# Designing a minibinder for D-alanyl-D-alanine dipeptidase

The target was D-alanyl-D-alanine dipeptidase from Actinomycetes.

Target sequence: MTEIILMSDPRVAAIELRECGEPLVDARADGPALLVDDRRAAADPRFAHLRAGVLERLLDAASRLPDGVRLALVEGYRPPELQRRSFDTYRERLRAEGRHRSEEELHEATSRYVAPPTVAPHPSGAAADLTLIGVDGQDLDMGTAVGATPEESDDACCTAALSITPRARENRRLMGDVLRAAGMVNYPTAWWHWSYGDQYWALATGAPYALYGPREP

Starting minibinder sequence: MSRKDITEQDISDRFADKVKERLGEEGYEVLREVGKSANAVPPPNEELVDQLRDVYDELKEELRKLGVDVEGSEADRAVRKIIDRLEEEVR

Predicted structure:
């Protein structure tokens, strides 16, 4: 089913969580198959940690890429408090811009870029922010930098954006094909954000419950 | 491709491909340029706006036959943003 779901959809929060207990594992310890980009390392020493089942799926996706193209992890685990601060900071930025007329509209707009703490999959170890790296060790053109806001990019950060080059569209397609084949789902307002086993994933795929809940540091 | 496999990116890719097929490489470049908030393009005309609407209406009908309703999707938002911007430029 091609149902379009955002993190603000109350059906996401309504998904039952049945925590499976898989550990957070350090993606850096698993050899060279998945690159780890440390641009986000300063926020938390566990930025490259993921649920074991998520890491397995990223390794599977990486194995499907053609020669000369590597999958790179930019951010996995994010502590719940850091997620809350990120959400609150972005929400207050949007509030100051004055384009939203209700708290509901503001919440929805915030959730397009930063997931609400109540359902966010990074604190569960279920989400990975990803990009592709070419033979020269440089990021492939994905149309925007990882983490570009809707405002900075005029919505080019959205996976379905039409305002990006043909090469960027092809690169987003390539990454998405291997990640979907590995069972991951994309958050459609952020081309880099992919998850498995969280509430968003369960609703999007029709799974009966989520596998991964938040983990404290 | 089944309903299960049609993603937001599939929708926008199909639109872009139809535009390239019907309007050529030049038509595709218009999509890219109009999508940028800071960039100007050569002035569009009503015929271009009508052609883009026709392409999108055709795509929506094809998707509807596959059980996919694009209304309110992020891909729908992206297409409508471009068409709306072109309409404003024509005025």
């Amino acid at each position: 089913m091609t149902e379009i779901i955002l993190m603000s959809d109350p059906r996401v929060a309504a998904i039952e969580l049945r925590e499976c207990g898989e550990p957070l594992v350090d993606a850096r310890a698993d050899g060279p198959a998945l690159l780890v980009d440390d641009r986000r390392a300063a926020a938390d020493p566990r930025f490259a940690h993921l649920r074991a089942g998520v890491l397995e799926r990223l390794l599977d996706a990486a194995s499907r890429l053609p020669d000369g193209v590597r999958l790179a992890l930019v951010e996995g685990y994010r502590p719940p408090e850091l997620q809350r601060r990120s959400f609150d900071t972005y929400r207050e930025r949007l509030r100051a811009e004055g384009r939203h007329r209700s708290e509901e509209e503001l919440h929805e707009a915030t959730s397009r870029y930063v997931a609400p703490p109540t359902v966010a999959p990074h604190p569960s170890g279920a989400a990975a922010d990803l990009t592709l790296i070419g033979v020269d060790g440089q990021d492939l053109d994905m149309g925007t930098a990882v983490g570009a806001t809707p405002e900075e990019s005029d919505d080019a950060c959205c996976t379905a954006a039409l305002s990006i080059t043909p090469r960027a569209r092809e690169n987003r397609r390539l990454m998405g094909d291997v990640l979907r084949a590995a069972g991951m789902v994309n958050y459609p307002t952020a081309w880099w954000h992919w998850s498995y086993g969280d509430q968003y994933w369960a609703l999007a795929t029709g799974a009966p419950y989520a596998l991964y809940g938040p983990r404290e540091p | 491709m089944s309903r299960k496999d049609i993603t937001e990116q599939d929708i926008s890719d199909r639109f872009a491909d139809k535009v390239k097929e019907r309007l050529g490489e030049e038509g595709y470049e218009v999509l890219r340029e109009v999508g940028k908030s800071a960039n100007a393009v050569p002035p569009p005309n009503e015929e271009l706006v009508d052609q883009l609407r026709d392409v999108y209406d055709e795509l929506k009908e094809e998707l509807r036959k596959l059980g996919v309703d694009v209304e309110g999707s992020e891909a729908d938002r992206a297409v409508r943003k471009i068409i709306d911007r072109l309409e404003e430029e024509v005025r």

Every structure and every verdict on binding below came from computational prediction, and none was measured.

## The first helix and outlying positions

The first mutant had threonine in place of the binder's Ser12 and lysine in place of Pro43. Ser12 had hydrogen-bonded to the backbone of target Ala160 and rested against Ala160 and Leu162, while Pro43 had no regular partner. Predicted binding was improved, and this mutant became the parent sequence.

Thr12 kept the serine's contacts and added a hydrogen bond to target Arg169, although binder Gln9 drew away from target Thr159. Lys43 made no lasting contact. Threonine retains a hydroxyl and adds a methyl group, which may have suited this partly nonpolar site, but the two replacements were not tested separately.

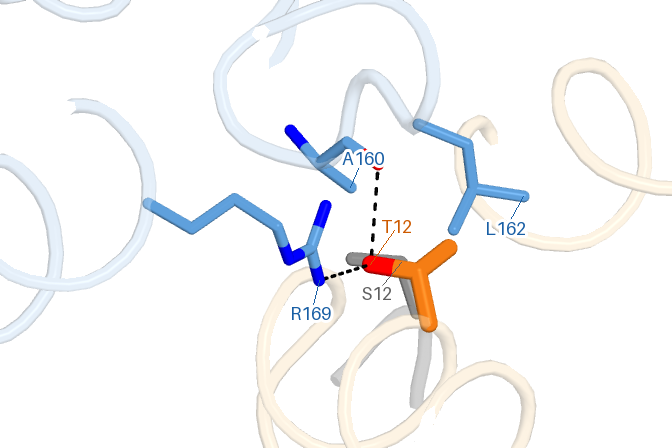
Threonine in place of Ser12 beside target Ala160, Leu162 and Arg169, with the old side chain gray, the new one orange and target residues blue. In every panel, a dashed line is a polar contact in that particular model; only those that persist from model to model count as bonds in the text.

Next came tyrosine in place of Asn45 and glutamate in place of Asp84, two binder residues without persistent target contacts. The mutant ranked lower than the parent sequence. Neither new side chain engaged the target, so the contacts offered no explanation.

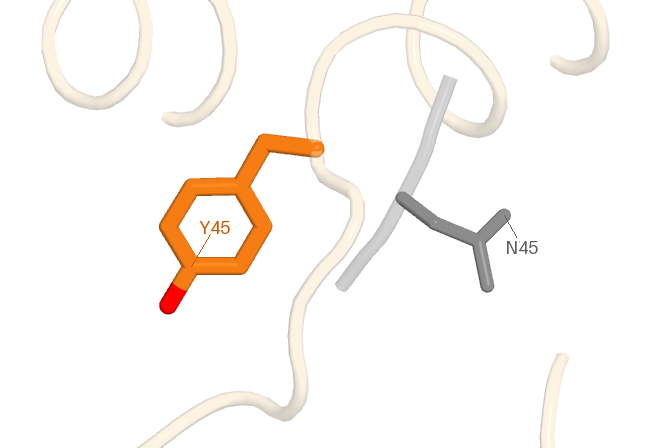
Tyrosine in place of Asn45, with no target residue near enough to be drawn.

Glutamate in place of Asp13 was paired with isoleucine in place of Gly72. Asp13 had formed salt bridges with target Arg169 and Arg173, and Gly72 had grazed target Ile4. The result was a predicted loss.

Ile72 lay against target Glu3 and made a backbone hydrogen bond with Ile4. Glu13, however, kept only the Arg173 salt bridge, and binder Thr12 lost its bond to Arg169, which bonded to binder Tyr28 instead. The shorter aspartate may have been better placed to engage both arginines.

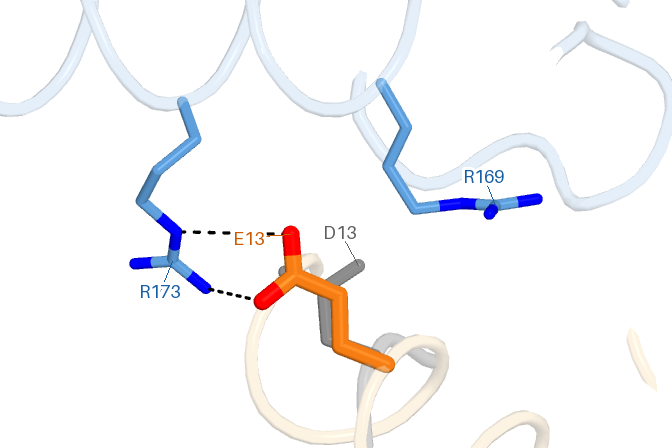
Glutamate in place of Asp13, with target Arg169 and Arg173.

Another mutant carried aspartate in place of Ser37, tyrosine in place of Asn45 and arginine in place of Gln51. None of the original residues touched the target consistently. This combination underperformed in silico. Tyr45 and Arg51 found no partner, and Asp37 only brushed target Asp154. Bringing two carboxylates together may have been unfavorable, though so faint a contact was weak evidence.

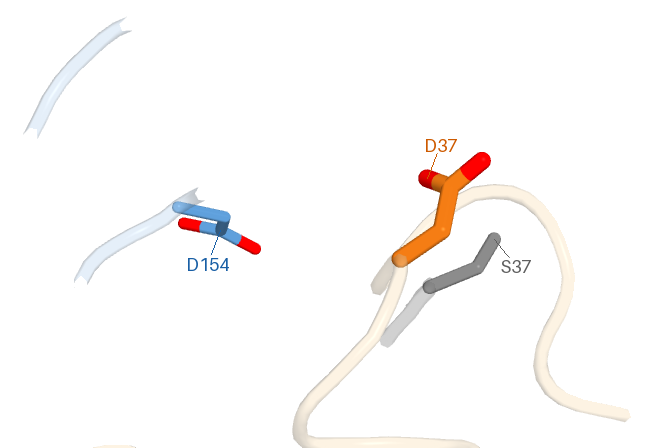
Aspartate in place of Ser37, near target Asp154.

## The target's acidic loop and N-terminus

Aspartate in place of Glu8, serine in place of Asp69 and glutamate in place of Lys81 were tried together. Glu8 had lightly touched target Thr2, Ile4, Ala160 and Pro188, and Asp69 had skimmed Met1 and Thr2. Lys81 had formed salt bridges with target Asp154 and Asp155 and a hydrogen bond to the Asp154 backbone. The modelled interface deteriorated sharply.

Asp8 and Ser69 made only marginal contacts, while Glu81 set a negative charge beside Asp155. Exchanging attraction for repulsion was the likeliest cause, and a salt bridge gained between binder Arg77 and Asp155 evidently did not compensate.

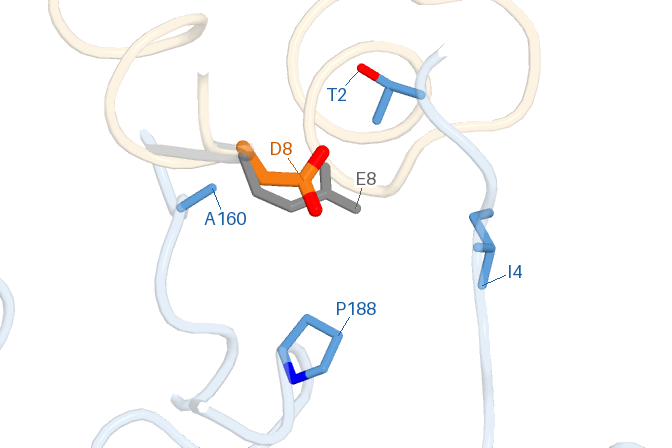
Aspartate in place of Glu8, with target Thr2, Ile4, Ala160 and Pro188.

The following mutant had methionine in place of Arg3, valine in place of Tyr28 and glutamine in place of Lys81. Arg3 had no stable partner, Tyr28 had leaned on target Pro166, and Lys81 had paired with the two aspartates. A large predicted loss followed.

Met3 made no contact, Val28 fell short of the target, and Gln81 only skimmed Asp154 and Asp155. Both substitutes for Lys81 had removed its salt bridges, suggesting that this pose needed the positive charge, although losing the aromatic ring could also have mattered.

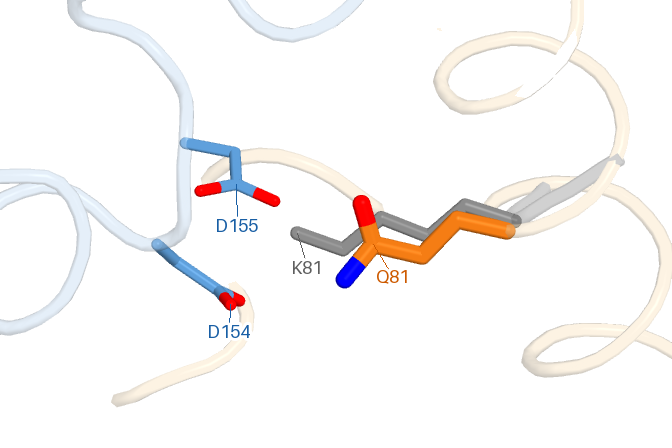
Glutamine in place of Lys81, with target Asp154 and Asp155.

Arginine in place of Lys4, serine in place of Pro44 and tyrosine in place of Asn45 were then combined. None of these binder positions had been in sustained contact with the target. The mutant outperformed the parent sequence in silico by a wide margin, and all three replacements were carried forward.

The binder shifted on the target. Tyr45 lay against target Thr2 and Ile4, and its backbone hydrogen-bonded to that of Thr2. Ser44 grazed the same stretch, while Arg4 stayed free. Binder Gln9 left target Arg169 and Arg173 for Thr159 and the backbone of Arg172, and binder Asp10 gave up its salt bridge with Arg173.

Tyr45 had appeared in two lower-ranking mutants without engaging the target, so its value seemed to depend on its surroundings. Replacing the rigid proline may have let the loop settle along the target's N-terminus, but no mutant isolated that effect.

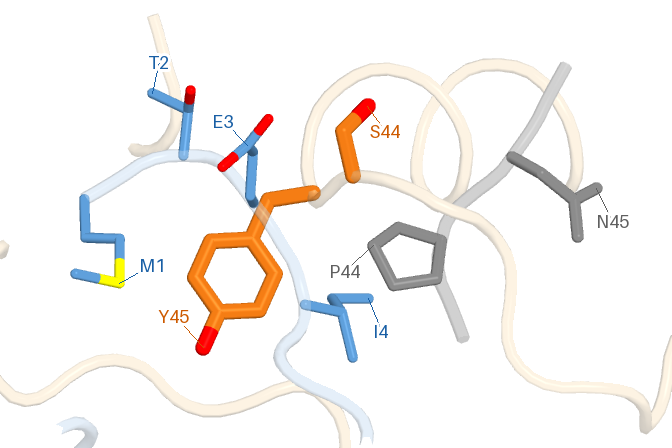
Tyrosine in place of Asn45 and serine in place of Pro44, with target Met1, Thr2, Glu3 and Ile4 and the earlier binder superposed on the new pose.

The new parent sequence received alanine in place of Val41 and methionine in place of Tyr45. Val41 had nestled among target Ile4, Cys158, Pro188 and Thr189, with a hydrogen bond from its backbone to Arg112, and Tyr45 had covered Thr2 and Ile4. The mutant ranked far lower, and no reliable binding arrangement emerged. Alanine would fill less of the valine's niche and methionine lacks a flat ring, so weaker packing around Ile4 was a plausible cause.

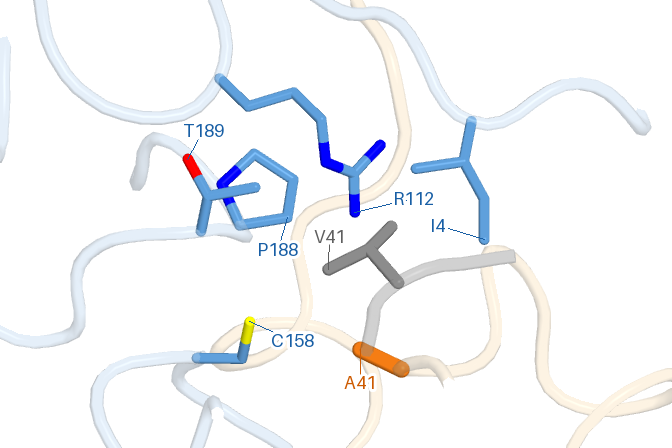
Alanine in place of Val41, superposed on the parent pose, with target Ile4, Arg112, Cys158, Pro188 and Thr189.

## The face from target Thr159 to Arg180

One mutant combined aspartate in place of Gln9, lysine in place of Arg32 and aspartate in place of Glu47. Gln9 had touched target Thr159 and hydrogen-bonded to Arg180 and the Arg172 backbone. Arg32 had stretched along target Ser163, Ile164 and Thr165, bonding to the Ser163 backbone, and Glu47 had no partner. Predicted binding was greatly reduced.

The binder could not be placed with confidence. Aspartate is shorter than glutamine and lacks its hydrogen-bond donor, while lysine lacks arginine's broad guanidinium group, so either might have broken a bond to the target backbone.

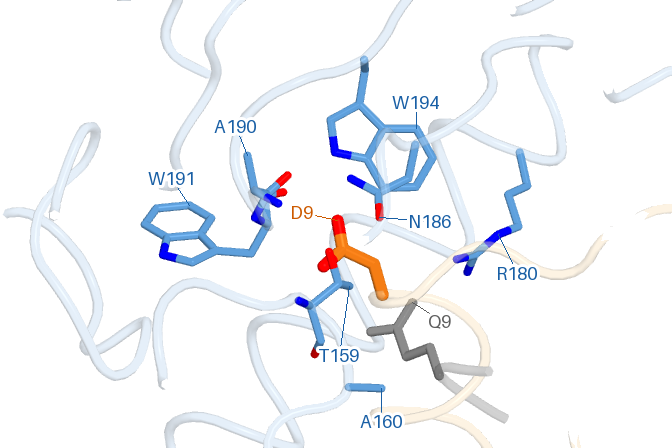
Aspartate in place of Gln9, overlaid on the parent pose, with target residues including Thr159, Ala160 and Arg180.

Isoleucine in place of Tyr28 came with arginine in place of Asn39 and tryptophan in place of Ala40. Tyr28 had covered target Thr165 and Pro166 and hydrogen-bonded to Arg169 and the Ile164 backbone. Asn39 had bonded to the backbones of target Asp154, Leu162 and Ser163, and Ala40 had sat against Asp155. The modelled interface deteriorated markedly.

The pose moved, leaving Ile28 just touching Pro166 and both Arg39 and Trp40 disengaged. The two bulky residues probably could not fit where a compact amide and a methyl group had been, and isoleucine could not supply tyrosine's hydrogen bonds.

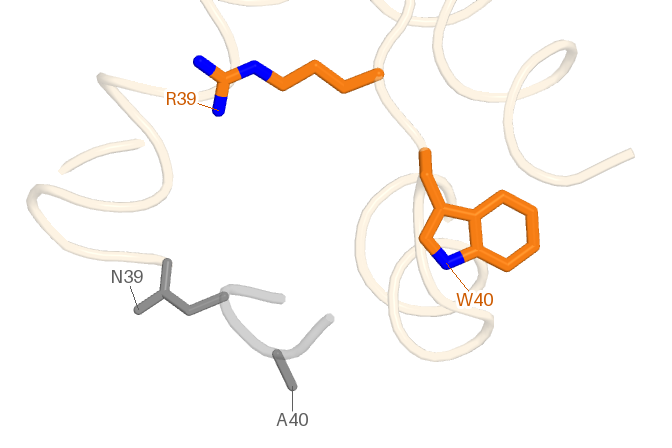
Arginine in place of Asn39 and tryptophan in place of Ala40, with the earlier binder superposed on the new pose and no target residue within drawing range.

Three replacements fell in the first helix: methionine in place of Gln9, glutamate in place of Asp13 and asparagine in place of Asp17. Gln9 had linked target Arg172 and Arg180, Asp13 had paired with Arg169 and Arg173, and Asp17 with Arg173. This mutant underperformed badly in silico, and its docking was uncertain. Methionine could not reproduce the amide's bonds, asparagine removed a charge, and glutamate had appeared in an earlier loss, so all three were suspects.

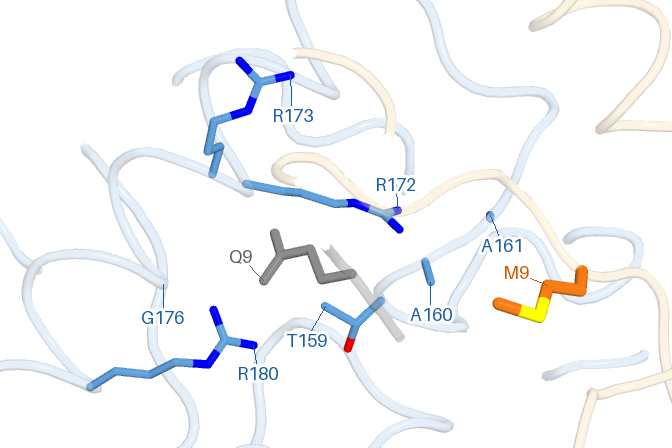
Methionine in place of Gln9, shown on the parent pose, with target residues including Thr159, Arg172, Arg173 and Arg180.

Methionine in place of Arg32 was tested with glycine in place of Ala40. The arginine had followed target Ser163 to Thr165, and the alanine had touched Asp155. The predicted loss was large.

In a shifted pose, Met32 lay on Thr165 and Pro166 without the bond to Ser163, and Gly40 lost contact. Binder Gln9 returned to target Arg169 and Arg173. Nonpolar packing apparently could not stand in for arginine's hydrogen bond, though glycine may also have loosened the loop.

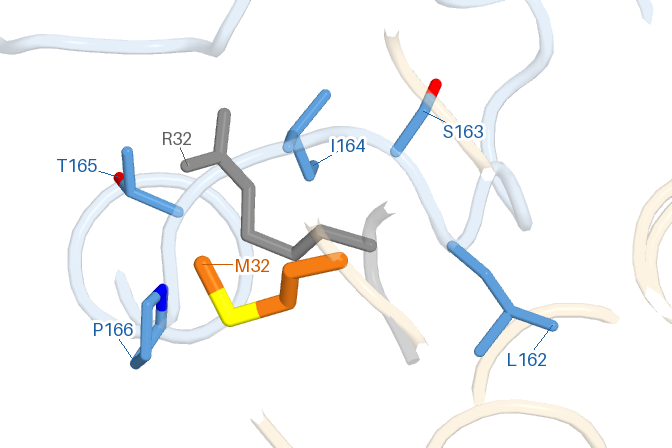
Methionine in place of Arg32, with target Leu162 through Pro166.

A further mutant had valine in place of Leu31, lysine in place of Arg32 and tyrosine in place of Lys43. Leu31 had grazed target Leu162, Arg32 had bonded to Ser163, and the Lys43 backbone had paired with that of target Ile4. It ranked well below the parent sequence.

The binder moved again, with Val31 and Tyr43 out of contact and Lys32 only skimming Leu162 through Pro166. A positive charge alone seemed insufficient at position 32, although lysine was never tested there by itself.

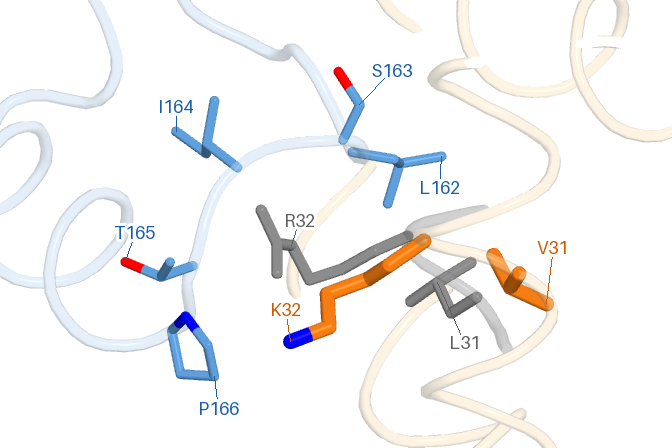
Lysine in place of Arg32 and valine in place of Leu31, with target Leu162 through Pro166.

Asparagine in place of Asp17 and phenylalanine in place of Tyr28 made a chemically conservative pair. Asp17 had formed a salt bridge with target Arg173, and Tyr28 had hydrogen-bonded to Ile164 and Arg169. Predicted binding fell steeply.

The pose changed, and Asn17 no longer engaged the target. Phe28 still rested on Pro166 but made neither hydrogen bond. Since size and shape had hardly changed, the missing charge, the missing hydroxyl or both were probably responsible.

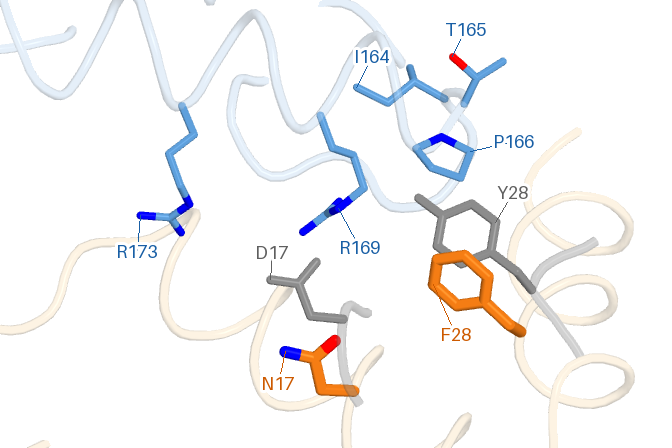
Phenylalanine in place of Tyr28 and asparagine in place of Asp17, with target Ile164, Thr165, Pro166, Arg169 and Arg173.

## The binder's loops and first two helices

Tyrosine in place of Thr7 accompanied tryptophan in place of Ser44. Thr7 had rested against target Arg180, and Ser44 had lightly touched Thr2, Glu3 and Ile4. The mutant ranked far lower and yielded no trustworthy complex. Large rings may have crowded these sites, but there were no dependable contacts with which to check this.

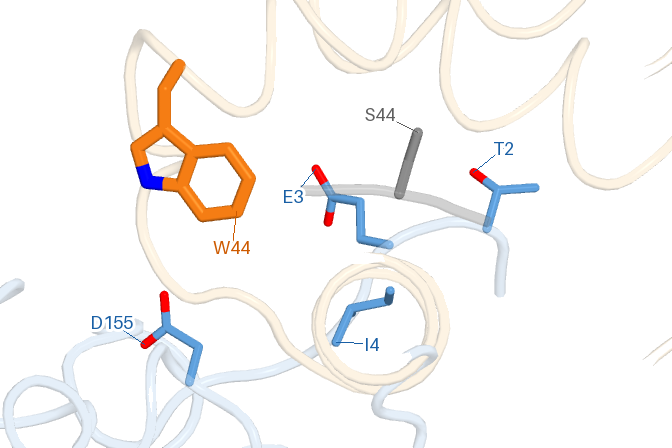
Tryptophan in place of Ser44, overlaid on the parent pose, with target Thr2, Glu3, Ile4 and Asp155.

Valine in place of Glu8, arginine in place of Gln9 and isoleucine in place of Pro42 were introduced together. Glu8 had lain against target Ile4 and Pro188, Gln9 had bonded to Arg172 and Arg180, and Pro42 had also touched Ile4. There was a large predicted loss, with the binder's position left unresolved. Arg9 would have brought a positive charge among the target's arginines, and the other two replacements may have disturbed the packing around Ile4.

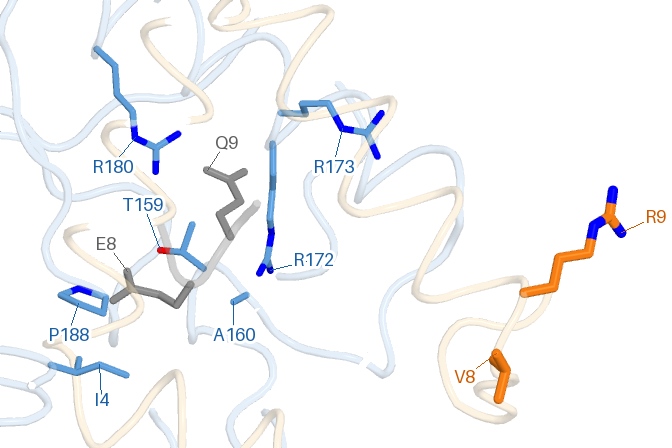
Arginine in place of Gln9 and valine in place of Glu8, shown on the parent pose, with target residues including Ile4, Arg172, Arg173, Arg180 and Pro188.

Asparagine in place of Asp13 and serine in place of Asp17 were joined by tryptophan in place of Tyr28. Between them, the aspartates had paired with target Arg169 and Arg173, while Tyr28 had bonded to Arg169 and Ile164. Predicted binding was severely reduced, and no convincing pose was found. Removing both negative charges probably left the arginines poorly matched, and tryptophan lacked the tyrosine's hydroxyl.

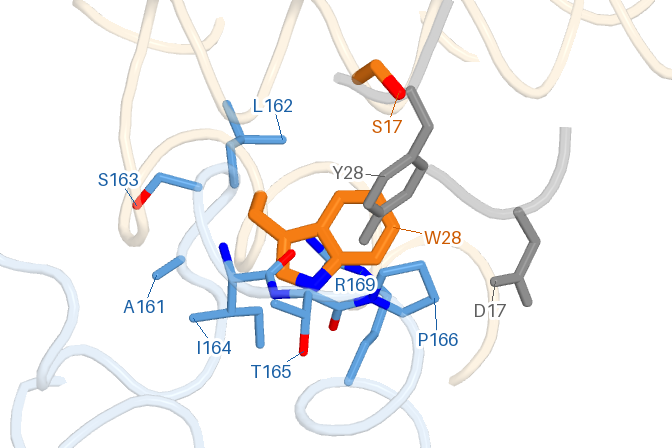
Tryptophan in place of Tyr28 and serine in place of Asp17, superposed on the parent pose, with target Ala161 through Pro166 and Arg169.

## The complete interface

The best design was the seventh mutant, which carried Arg4, Thr12, Lys43, Ser44 and Tyr45. It ranked far above the starting minibinder, and its interface was predicted with confidence.

Final sequence: MSRRDITEQDITDRFADKVKERLGEEGYEVLREVGKSANAVPKSYEELVDQLRDVYDELKEELRKLGVDVEGSEADRAVRKIIDRLEEEVR

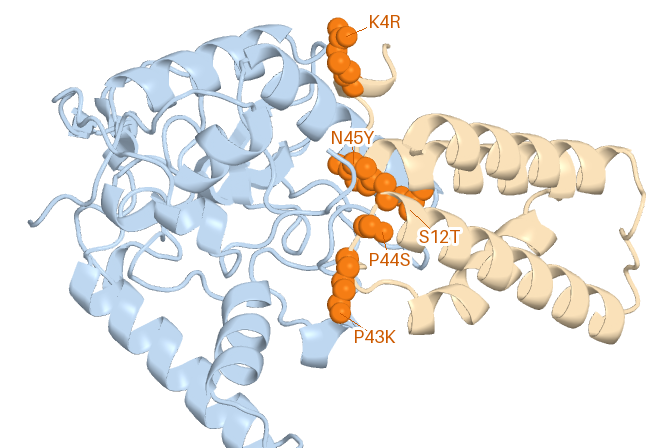
The whole final complex, with the target pale blue, the binder pale orange and side chains that differ from the start as orange spheres.

The predictions favored a binder that met the target's basic helix with aspartates at positions 13 and 17, facing Arg169 and Arg173, and with a neutral amide, Gln9, linking Arg180 to the Arg172 backbone. Along the target's Ala160 to Pro166 stretch, they favored the hydrogen bonds of binder Thr12, Tyr28, Arg32 and Asn39, with nonpolar Phe15, Leu52 and Val55 covering target Leu162. At the target's N-terminus, they favored binder Val41, Pro42 and Tyr45 gathered around Ile4, with backbone pairing from positions 43 and 45 and a small serine between them.

They disfavored neutralizing or lengthening the aspartates, removing the tyrosine hydroxyl or arginine guanidinium at positions 28 and 32, adding bulk at positions 7, 39, 40 and 44, and placing acids beside target Asp154 and Asp155. Because every mutant combined replacements, these preferences remained inferences from grouped changes.